# Fitting a minibinder to an exposed strand edge

An exposed strand edge poses a mixed chemical problem: its backbone offers hydrogen bonds, while the surrounding side chains present both oily and charged surfaces. The target here, a putative integral membrane protein from Alphaproteobacteria, has such an edge, with aromatic residues along it and polar loops on either side. All structures and binding changes described here are computational predictions, not laboratory observations.

Target sequence: MSLRFLAALAASLVLTFGPVPTALAQKGPTTGGEQIAIRVCNNANDNARIALSYQPVGSDQFFNEGWFAVPSRSCQDIATTSNGYFYGYAEVEGDGARHWNGDFPLCVQYPGPYEFWSVGHTSCDSRQALQYFVQMHSERWGVYTWTLDPGP

Starting 80-residue minibinder: QQQQPPIRPFTEEQRELAMRLADEFAAEEGEDGGLQIRADEDGNLIINLDGEEVRLSPDEIARAREMSSAEALRFVREKQ

Folding the sequences together gives this model.
Amino acid sequence: MSLRFLAALAASLVLTFGPVPTALAQKGPTTGGEQIAIRVCNNANDNARIALSYQPVGSDQFFNEGWFAVPSRSCQDIATTSNGYFYGYAEVEGDGARHWNGDFPLCVQYPGPYEFWSVGHTSCDSRQALQYFVQMHSERWGVYTWTLDPGP
Amino acid sequence: QQQQPPIRPFTEEQRELAMRLADEFAAEEGEDGGLQIRADEDGNLIINLDGEEVRLSPDEIARAREMSSAEALRFVREKQ
Repeated sequence: MSLRFLAALAASLVLTFGPVPTALAQKGPTTGGEQIAIRVCNNANDNARIALSYQPVGSDQFFNEGWFAVPSRSCQDIATTSNGYFYGYAEVEGDGARHWNGDFPLCVQYPGPYEFWSVGHTSCDSRQALQYFVQMHSERWGVYTWTLDPGP
Repeated sequence: QQQQPPIRPFTEEQRELAMRLADEFAAEEGEDGGLQIRADEDGNLIINLDGEEVRLSPDEIARAREMSSAEALRFVREKQ
């Protein structure tokens, strides 16, 4: 960010802060062969779709995919990761204004399905949008459950 | 509850090459750069290297799969 900002000094008044989405780098230790099953339990009355960013078993890099469907009042095991850190964003099918989010910016694609690999810091392209993912952390192998609760 | 099938827009050949390119990029650039790799509906790989987009056709994918990872990444960089 700062180096690009300095390199565009003559055009820096444009203030590219809003028009150029920037995703954060995903990080975390590889589990060394142990696996975490990512389970989503949708406790809401609406069907949900999930965007996920995680390190697949057998890979050294993060993989980004969406949209997994998780029906109302159901649980699904949607992915397996070899990294204790992984990232999820969920929204109500057909109504993205209702969502379950965090503060970790990553790129999604509308419409899905989508898959892409990512390394380092990236910007979302014209077919992608920035969304704020929940950073999840599991301290143990096995099943990690992310629960989507109804709104207030 | 029946598990949803995974979403897989990559073919096996595309996924294999894409993973090798991502690994090689990370080895060369670390956290200093940025890479995304996706596939399109026509069977191309769309590779964004530090904000510059490169498209590999199915024929170019087949050629790159016969290269080493370092050679394949260099091939992509030369198309920038």

At the start, binder Leu35 and Ile37, in the first strand, pair their backbones with target Val119 and Trp117. The binder's opening loop and first helix cover the neighboring surface. Each trial mutates the incumbent, the best design so far, and is compared with it.

## Trial 1

Q: What does Gln36Glu do in the binder's first strand?

A: It is far inferior by the score. Glutamate keeps contact with target Phe116 and Gln128 but loses the packing on Thr122 and the hydrogen bond to the Ser123 backbone. Losing the amide donor and placing a negative charge near target Asp125 probably both hurt.

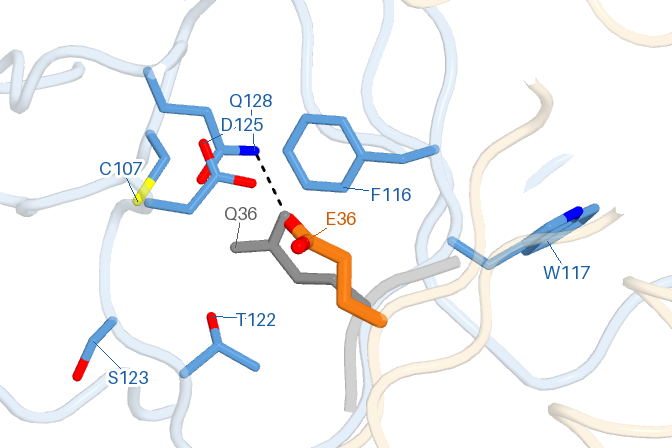
Gln36Glu near target Phe116, Ser123, Asp125 and Gln128, with the old side chain gray, the new one orange and target residues blue. In every panel, a dashed line is a polar contact in that particular model; the discussion ignores those that don't recur across predictions.

## Trial 2

Q: How does the neighboring Leu35His fare?

A: It is predicted to bind much more weakly. The backbone still pairs with target Val119, but polar histidine no longer rests against it. Binder Phe25 also leaves that valine, and binder Glu31 and Gly33 lose their links to target Lys27 and His121, suggesting that leucine steadies this whole region.

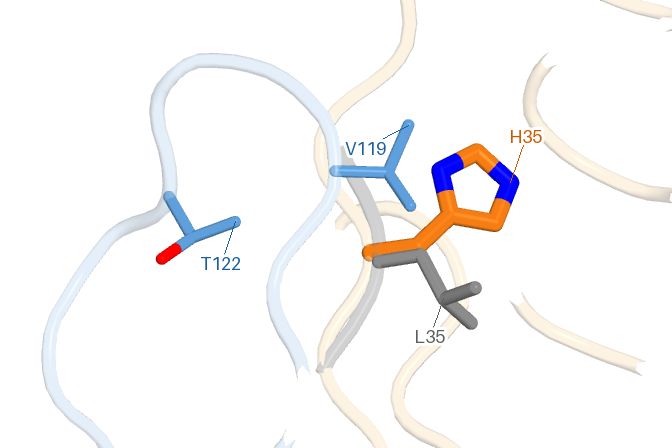
Leu35His beside target Val119 and Thr122.

## Trial 3

Q: What follows from Gly34Thr + Gln36Tyr in the same strand?

A: The pair is far inferior by the score. Threonine only brushes the target. Tyrosine hydrogen-bonds to target Asp125 and Gln128 but gives up Thr122 and Ser123, and the binder shifts, rearranging its helix contacts. The added bulk may fit poorly, though neither mutation is isolated.

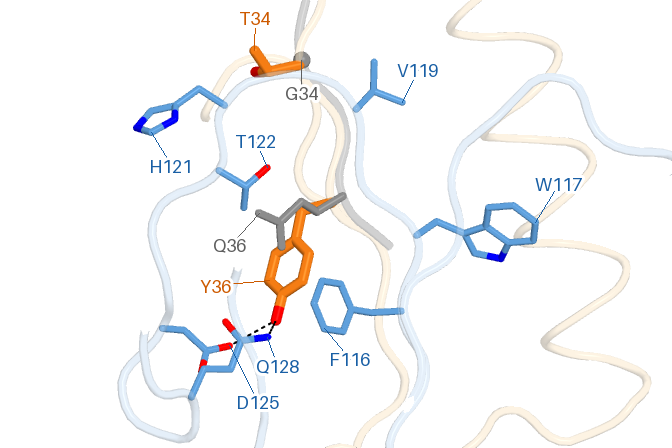
Gly34Thr + Gln36Tyr near target Phe116, His121 and Asp125, with the old binder overlaid on the new pose.

## Trial 4

Q: What about the loop mutations Pro9Asn + Glu31Met?

A: Predicted binding is about unchanged, and the incumbent stays. Asparagine lies against target Glu115 as proline does. Methionine cannot form the salt bridge to target Lys27, which suggests that this bridge is dispensable.

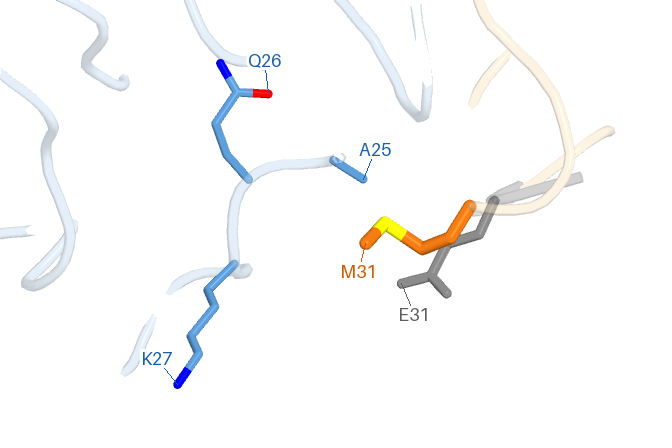
Glu31Met near target Ala25, Gln26 and Lys27.

## Trial 5

Q: How does Ile7Val + Gln36Leu compare?

A: It is predicted to bind more weakly. In the opening loop, the shorter valine loses most of its contact with target Pro113. Leucine still covers target Phe116 and Thr122 but cannot hydrogen-bond to Ser123 or Gln128. Either loss could account for the decline.

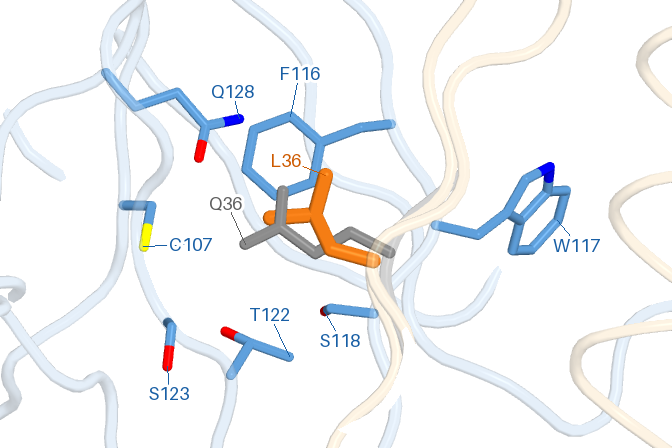
Gln36Leu among target Phe116, Thr122, Ser123 and Gln128.

## Trial 6

Q: What happens with Ile37Phe in the first strand?

A: It is far inferior by the score, and the binder cannot be placed reliably. Isoleucine pairs its backbone with target Trp117. A larger ring may disturb the packing that positions this strand, but there is no dependable structure to check.

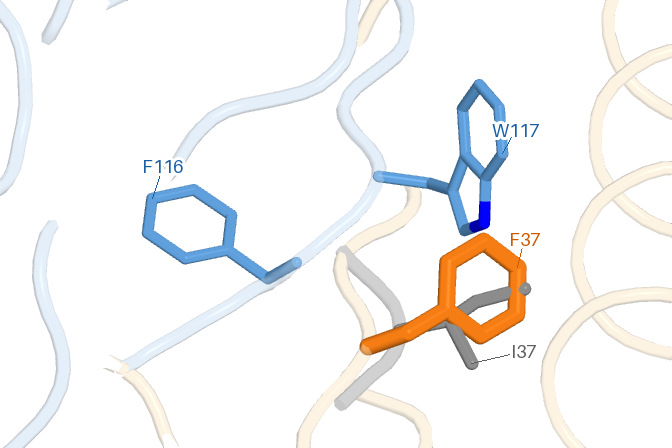
Ile37Phe laid onto the earlier pose, beside target Phe116 and Trp117.

## Trial 7

Q: What is the effect of Gln4Leu + Arg38Glu?

A: The variant is predicted to bind far more weakly. Leucine gives the opening loop a contact with target Arg127. In the strand, however, the salt bridge to target Asp125 becomes a meeting of negative charges, a plausible cause of the decline. Binder Glu31 also loses its bridge to target Lys27.

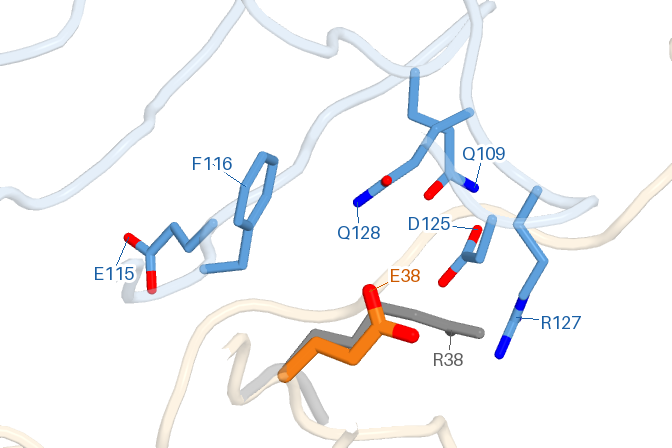
Arg38Glu near target Glu115, Asp125 and Arg127.

## Trial 8

Q: What comes of shortening a loop acid with Glu31Asp?

A: The result is far inferior by the score, with no trustworthy placement. Glutamate forms a salt bridge with target Lys27, but trial 4 loses that bridge without apparent cost. The contacts do not explain this outcome.

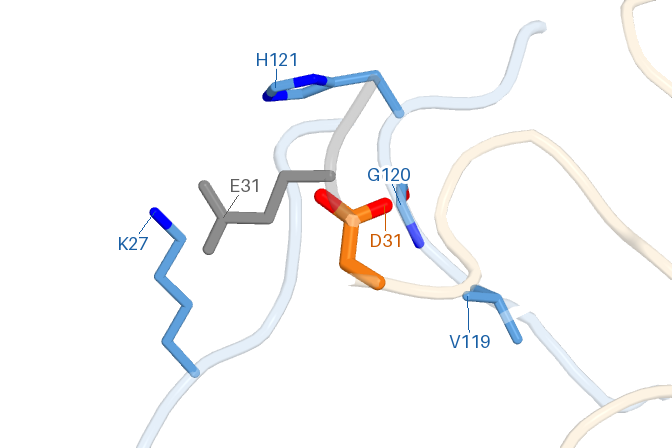
Glu31Asp laid onto the earlier pose, near target Lys27 and His121.

## Trial 9

Q: How does Phe10Ile fare, just before the first helix?

A: It is predicted to bind much more weakly, and its pose is uncertain. Phenylalanine nestles among target Phe63, Glu115, Phe116 and Trp117 while its backbone bonds to Glu115. A smaller, branched side chain probably cannot replace a flat ring in this aromatic cluster.

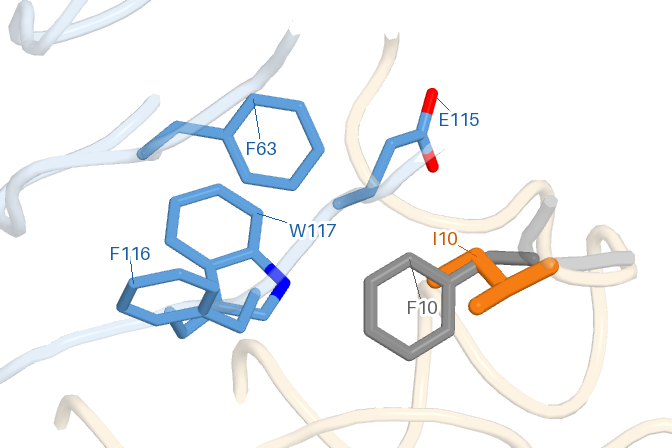
Phe10Ile laid onto the earlier pose, among target Phe63, Glu115, Phe116 and Trp117.

## Trial 10

Q: And Phe10Tyr at the same position?

A: It too is far inferior by the score, with no reliable pose. Tyrosine keeps the ring but adds a hydroxyl, which may lack room or a hydrogen-bond partner. Together, the two substitutions suggest a close fit for phenylalanine.

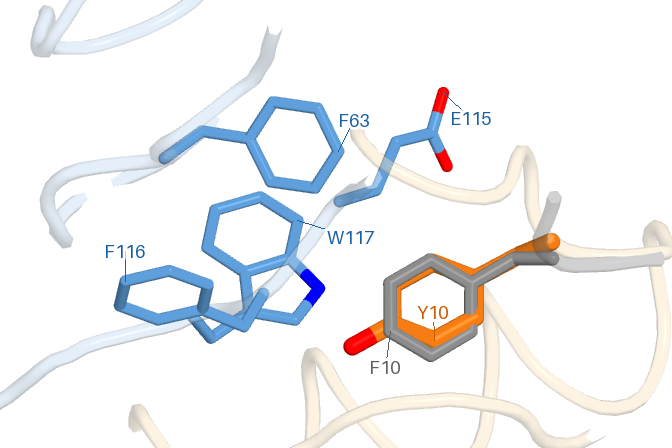
Phe10Tyr laid onto the earlier pose, among target Phe63, Glu115, Phe116 and Trp117.

## Trial 11

Q: What does Gln4Arg + Arg38Met do?

A: It is predicted to bind more tightly and becomes the incumbent. Binder Arg4 hydrogen-bonds to target Ser126 and lies against Arg127 despite their like charges. Met38 makes only light contact, giving up the bridge to target Asp125 but removing a positive charge near Arg127, which now pairs with binder Glu53. Binder Glu31 loses its bridge to target Lys27. The gain could come from the new loop contacts, the altered charge balance or both.

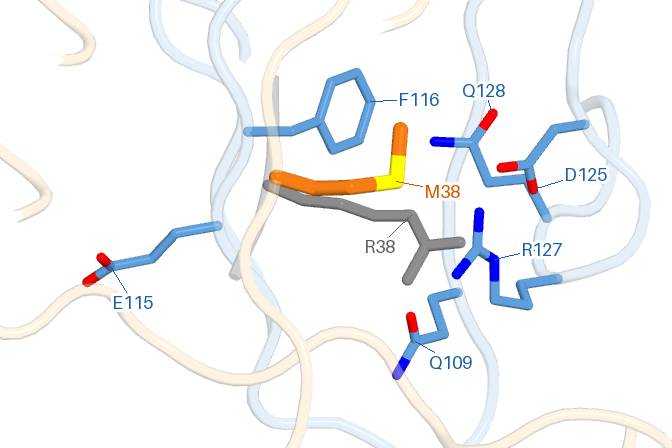
Arg38Met near target Phe116, Asp125 and Arg127.

## Trial 12

Q: How does Asp23Glu in the first helix compare?

A: It is about level by the score and is not adopted. The longer acid loses a hydrogen bond to target Gln61 and sits near Asp60. Neither change appears to matter much.

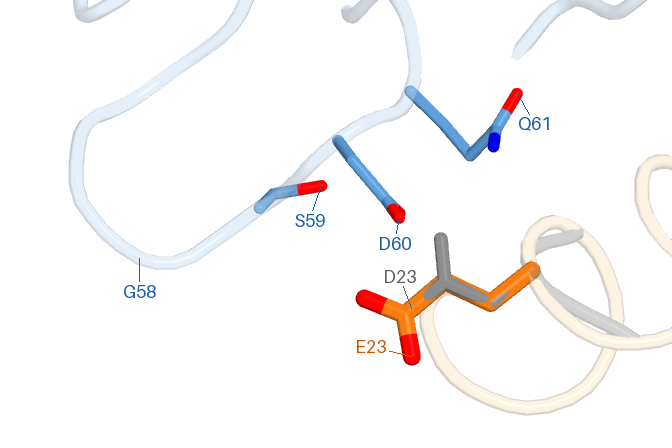
Asp23Glu near target Asp60 and Gln61, with the old binder overlaid on the new pose.

## Trial 13

Q: What happens with Arg8Ile + Arg15Gln?

A: The pair is predicted to bind far more weakly, and the binder sits differently. Loop position 8 only grazes the target before and after. In the incumbent's helix, Arg15 rests on target Phe63 and forms a salt bridge with Glu115, whereas glutamine holds no lasting contact. That loss is the likelier cause, though it is not isolated.

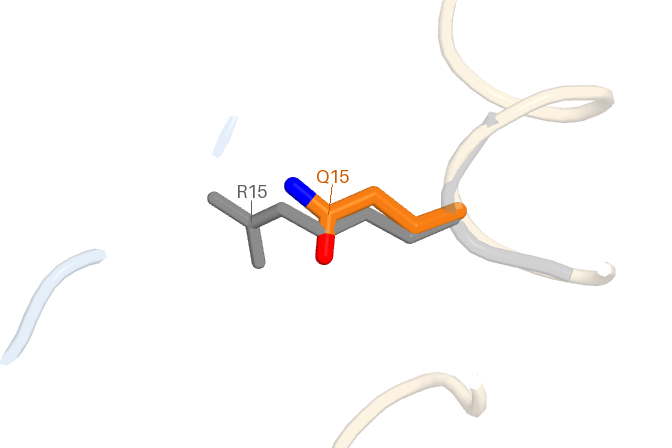
Arg15Gln with the old binder overlaid on the new pose and no target residue close enough to draw.

## Trial 14

Q: What is the effect of Ala22Gly in the first helix?

A: It is inferior by the score. Without the methyl group, packing against target Gln61 fades. Among other rearrangements, binder Asp23 trades its bond to Gln61 for one to the target Asp60 backbone. Glycine's flexibility may also loosen the helix.

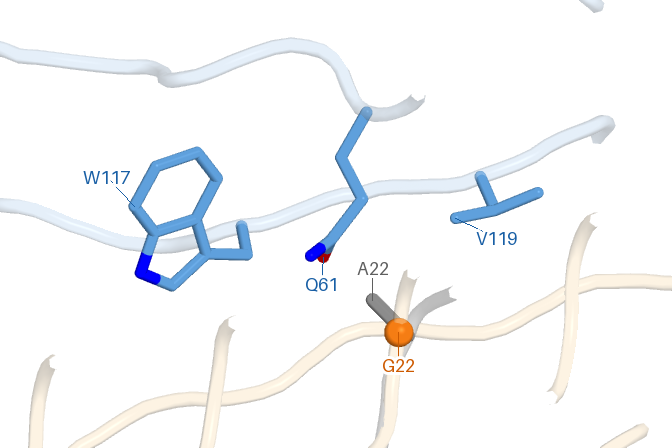
Ala22Gly near target Gln61, Trp117 and Val119.

## Trial 15

Q: How does Pro9Asn + Gly34His fare?

A: It is predicted to bind more weakly. Histidine adds packing on target His121 and Ser123 and bonds to the His121 backbone. Yet binder position 9 loses target Pro113, and binder Arg4 leaves target Ser126 and Arg127. Losses along the opening loop may outweigh gains at the strand.

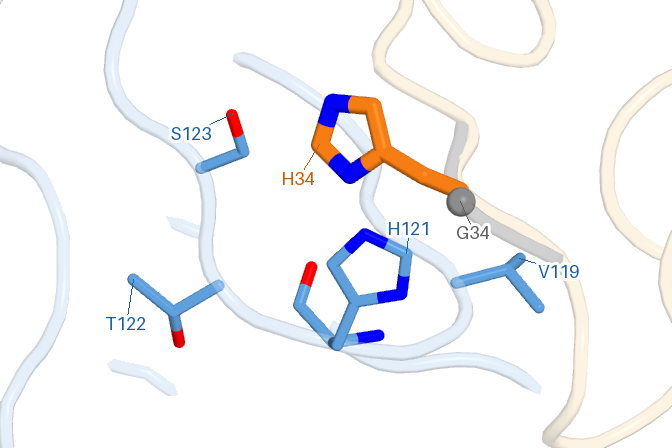
Gly34His beside target His121, Thr122 and Ser123.

## Trial 16

Q: What follows from Arg15Glu + Ile46Asp?

A: The variant is far inferior by the score and has no dependable pose. Reversing the charge at binder position 15 would turn attraction to target Glu115 into repulsion. Binder Ile46, in the second strand, hardly reaches the target, so an acid there may instead upset the binder's fold.

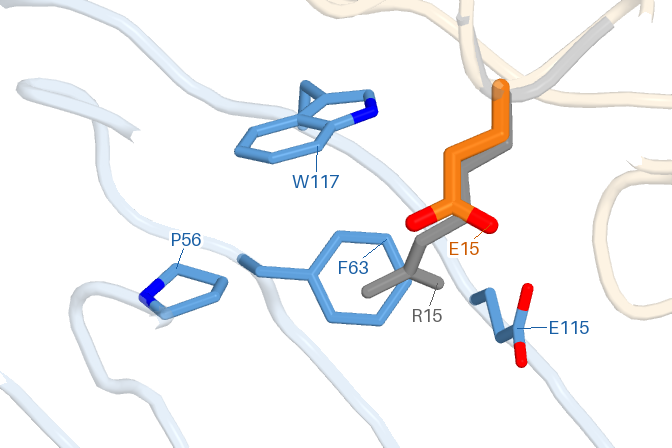
Arg15Glu laid onto the earlier pose, near target Phe63, Glu115 and Trp117.

## Trial 17

Q: What does Ile7Leu do in the opening loop?

A: It is superior by the score and is carried forward. The incumbent's isoleucine contacts target Gln109, while leucine packs against both Gln109 and Arg127, without the earlier backbone hydrogen bond. Binder Met38 also settles onto target Phe116. Better packing seems to outweigh the lost links from binder Gln36 to target Thr122 and from binder Glu53 to target Arg127.

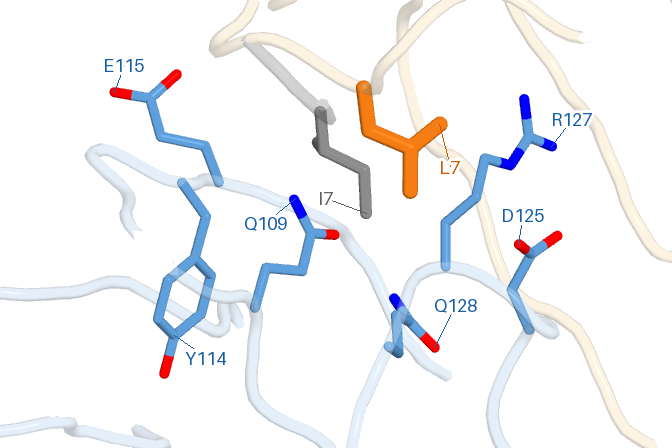
Ile7Leu near target Gln109 and Arg127.

## Trial 18

Q: How does Leu35Glu in the first strand compare?

A: It is predicted to bind much more weakly, with no reliable placement. Leucine both pairs with and covers target Val119, and burying a charge against that valine is probably costly. As with histidine, the result points to a need for a nonpolar side chain.

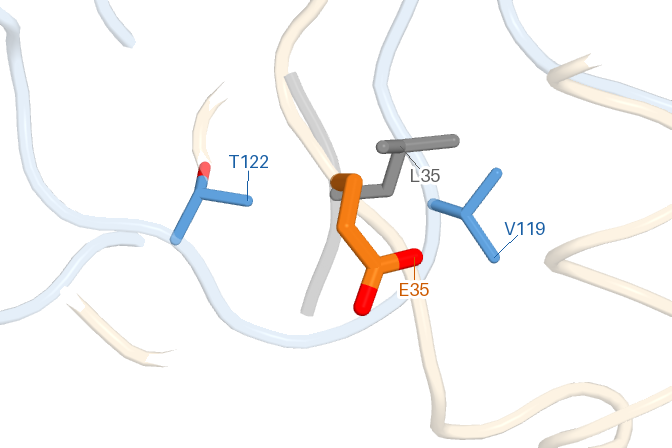
Leu35Glu laid onto the earlier pose, beside target Val119 and Thr122.

## Trial 19

Q: What comes of Arg4Gln + Asp23Glu?

A: Predicted binding is essentially the same, so the incumbent stays. Glutamine keeps the contacts with target Ser126 and Arg127, shedding both a salt bridge to Asp125 and a like charge beside Arg127, effects that may cancel. Binder position 23 again loses its bond to target Gln61. This hints that Arg38Met matters more in trial 11, though it is never tested alone.

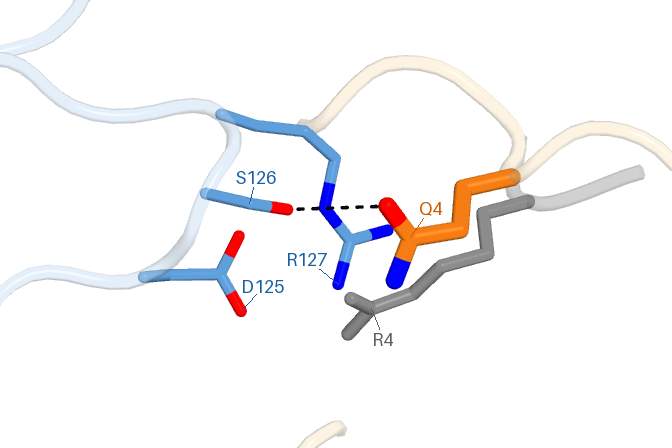
Arg4Gln beside target Asp125, Ser126 and Arg127.

## The final design and what the target wants

The best design is that of trial 17, carrying Gln4Arg + Ile7Leu + Arg38Met. It is far superior to the start by the score, and its interface is predicted with confidence.

Final sequence: QQQRPPLRPFTEEQRELAMRLADEFAAEEGEDGGLQIMADEDGNLIINLDGEEVRLSPDEIARAREMSSAEALRFVREKQ

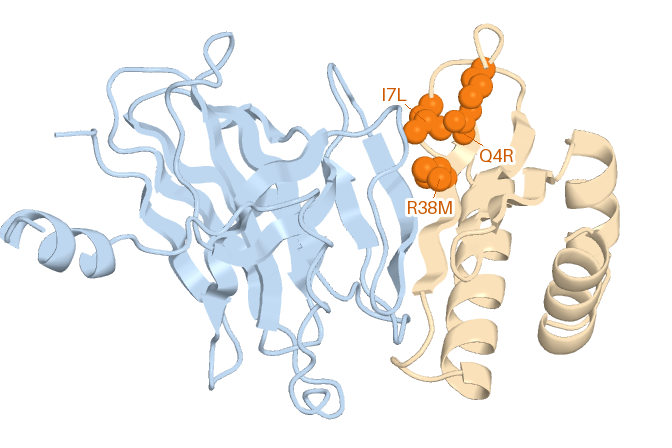
The final complex, with the target pale blue, the binder pale orange and the side chains that differ from the start as orange spheres.

The predictions favor a binder strand paired with target Trp117 and Val119. On that strand they favor nonpolar Leu35, Ile37 over a larger ring, and Gln36, whose neutral amide bonds to target Ser123 and Gln128. Beside it, they favor binder Phe10 in the aromatic cluster, a positive Arg15 facing target Glu115, and the methyl group of binder Ala22 against target Gln61.

Around target Gln109, Phe116 and Arg127, the favored design packs with uncharged binder Leu7 and Met38. Binder position 4 appears to accept arginine or glutamine, and position 23 either acid.

The predictions disfavor acids at binder position 36 and probably 38, both near target Asp125. They also disfavor polar residues at 35, isoleucine or tyrosine at 10, glycine at 22 and, for unclear reasons, aspartate at 31. Larger residues at 34 appear only in inferior pairs, so glycine is the cautious choice there.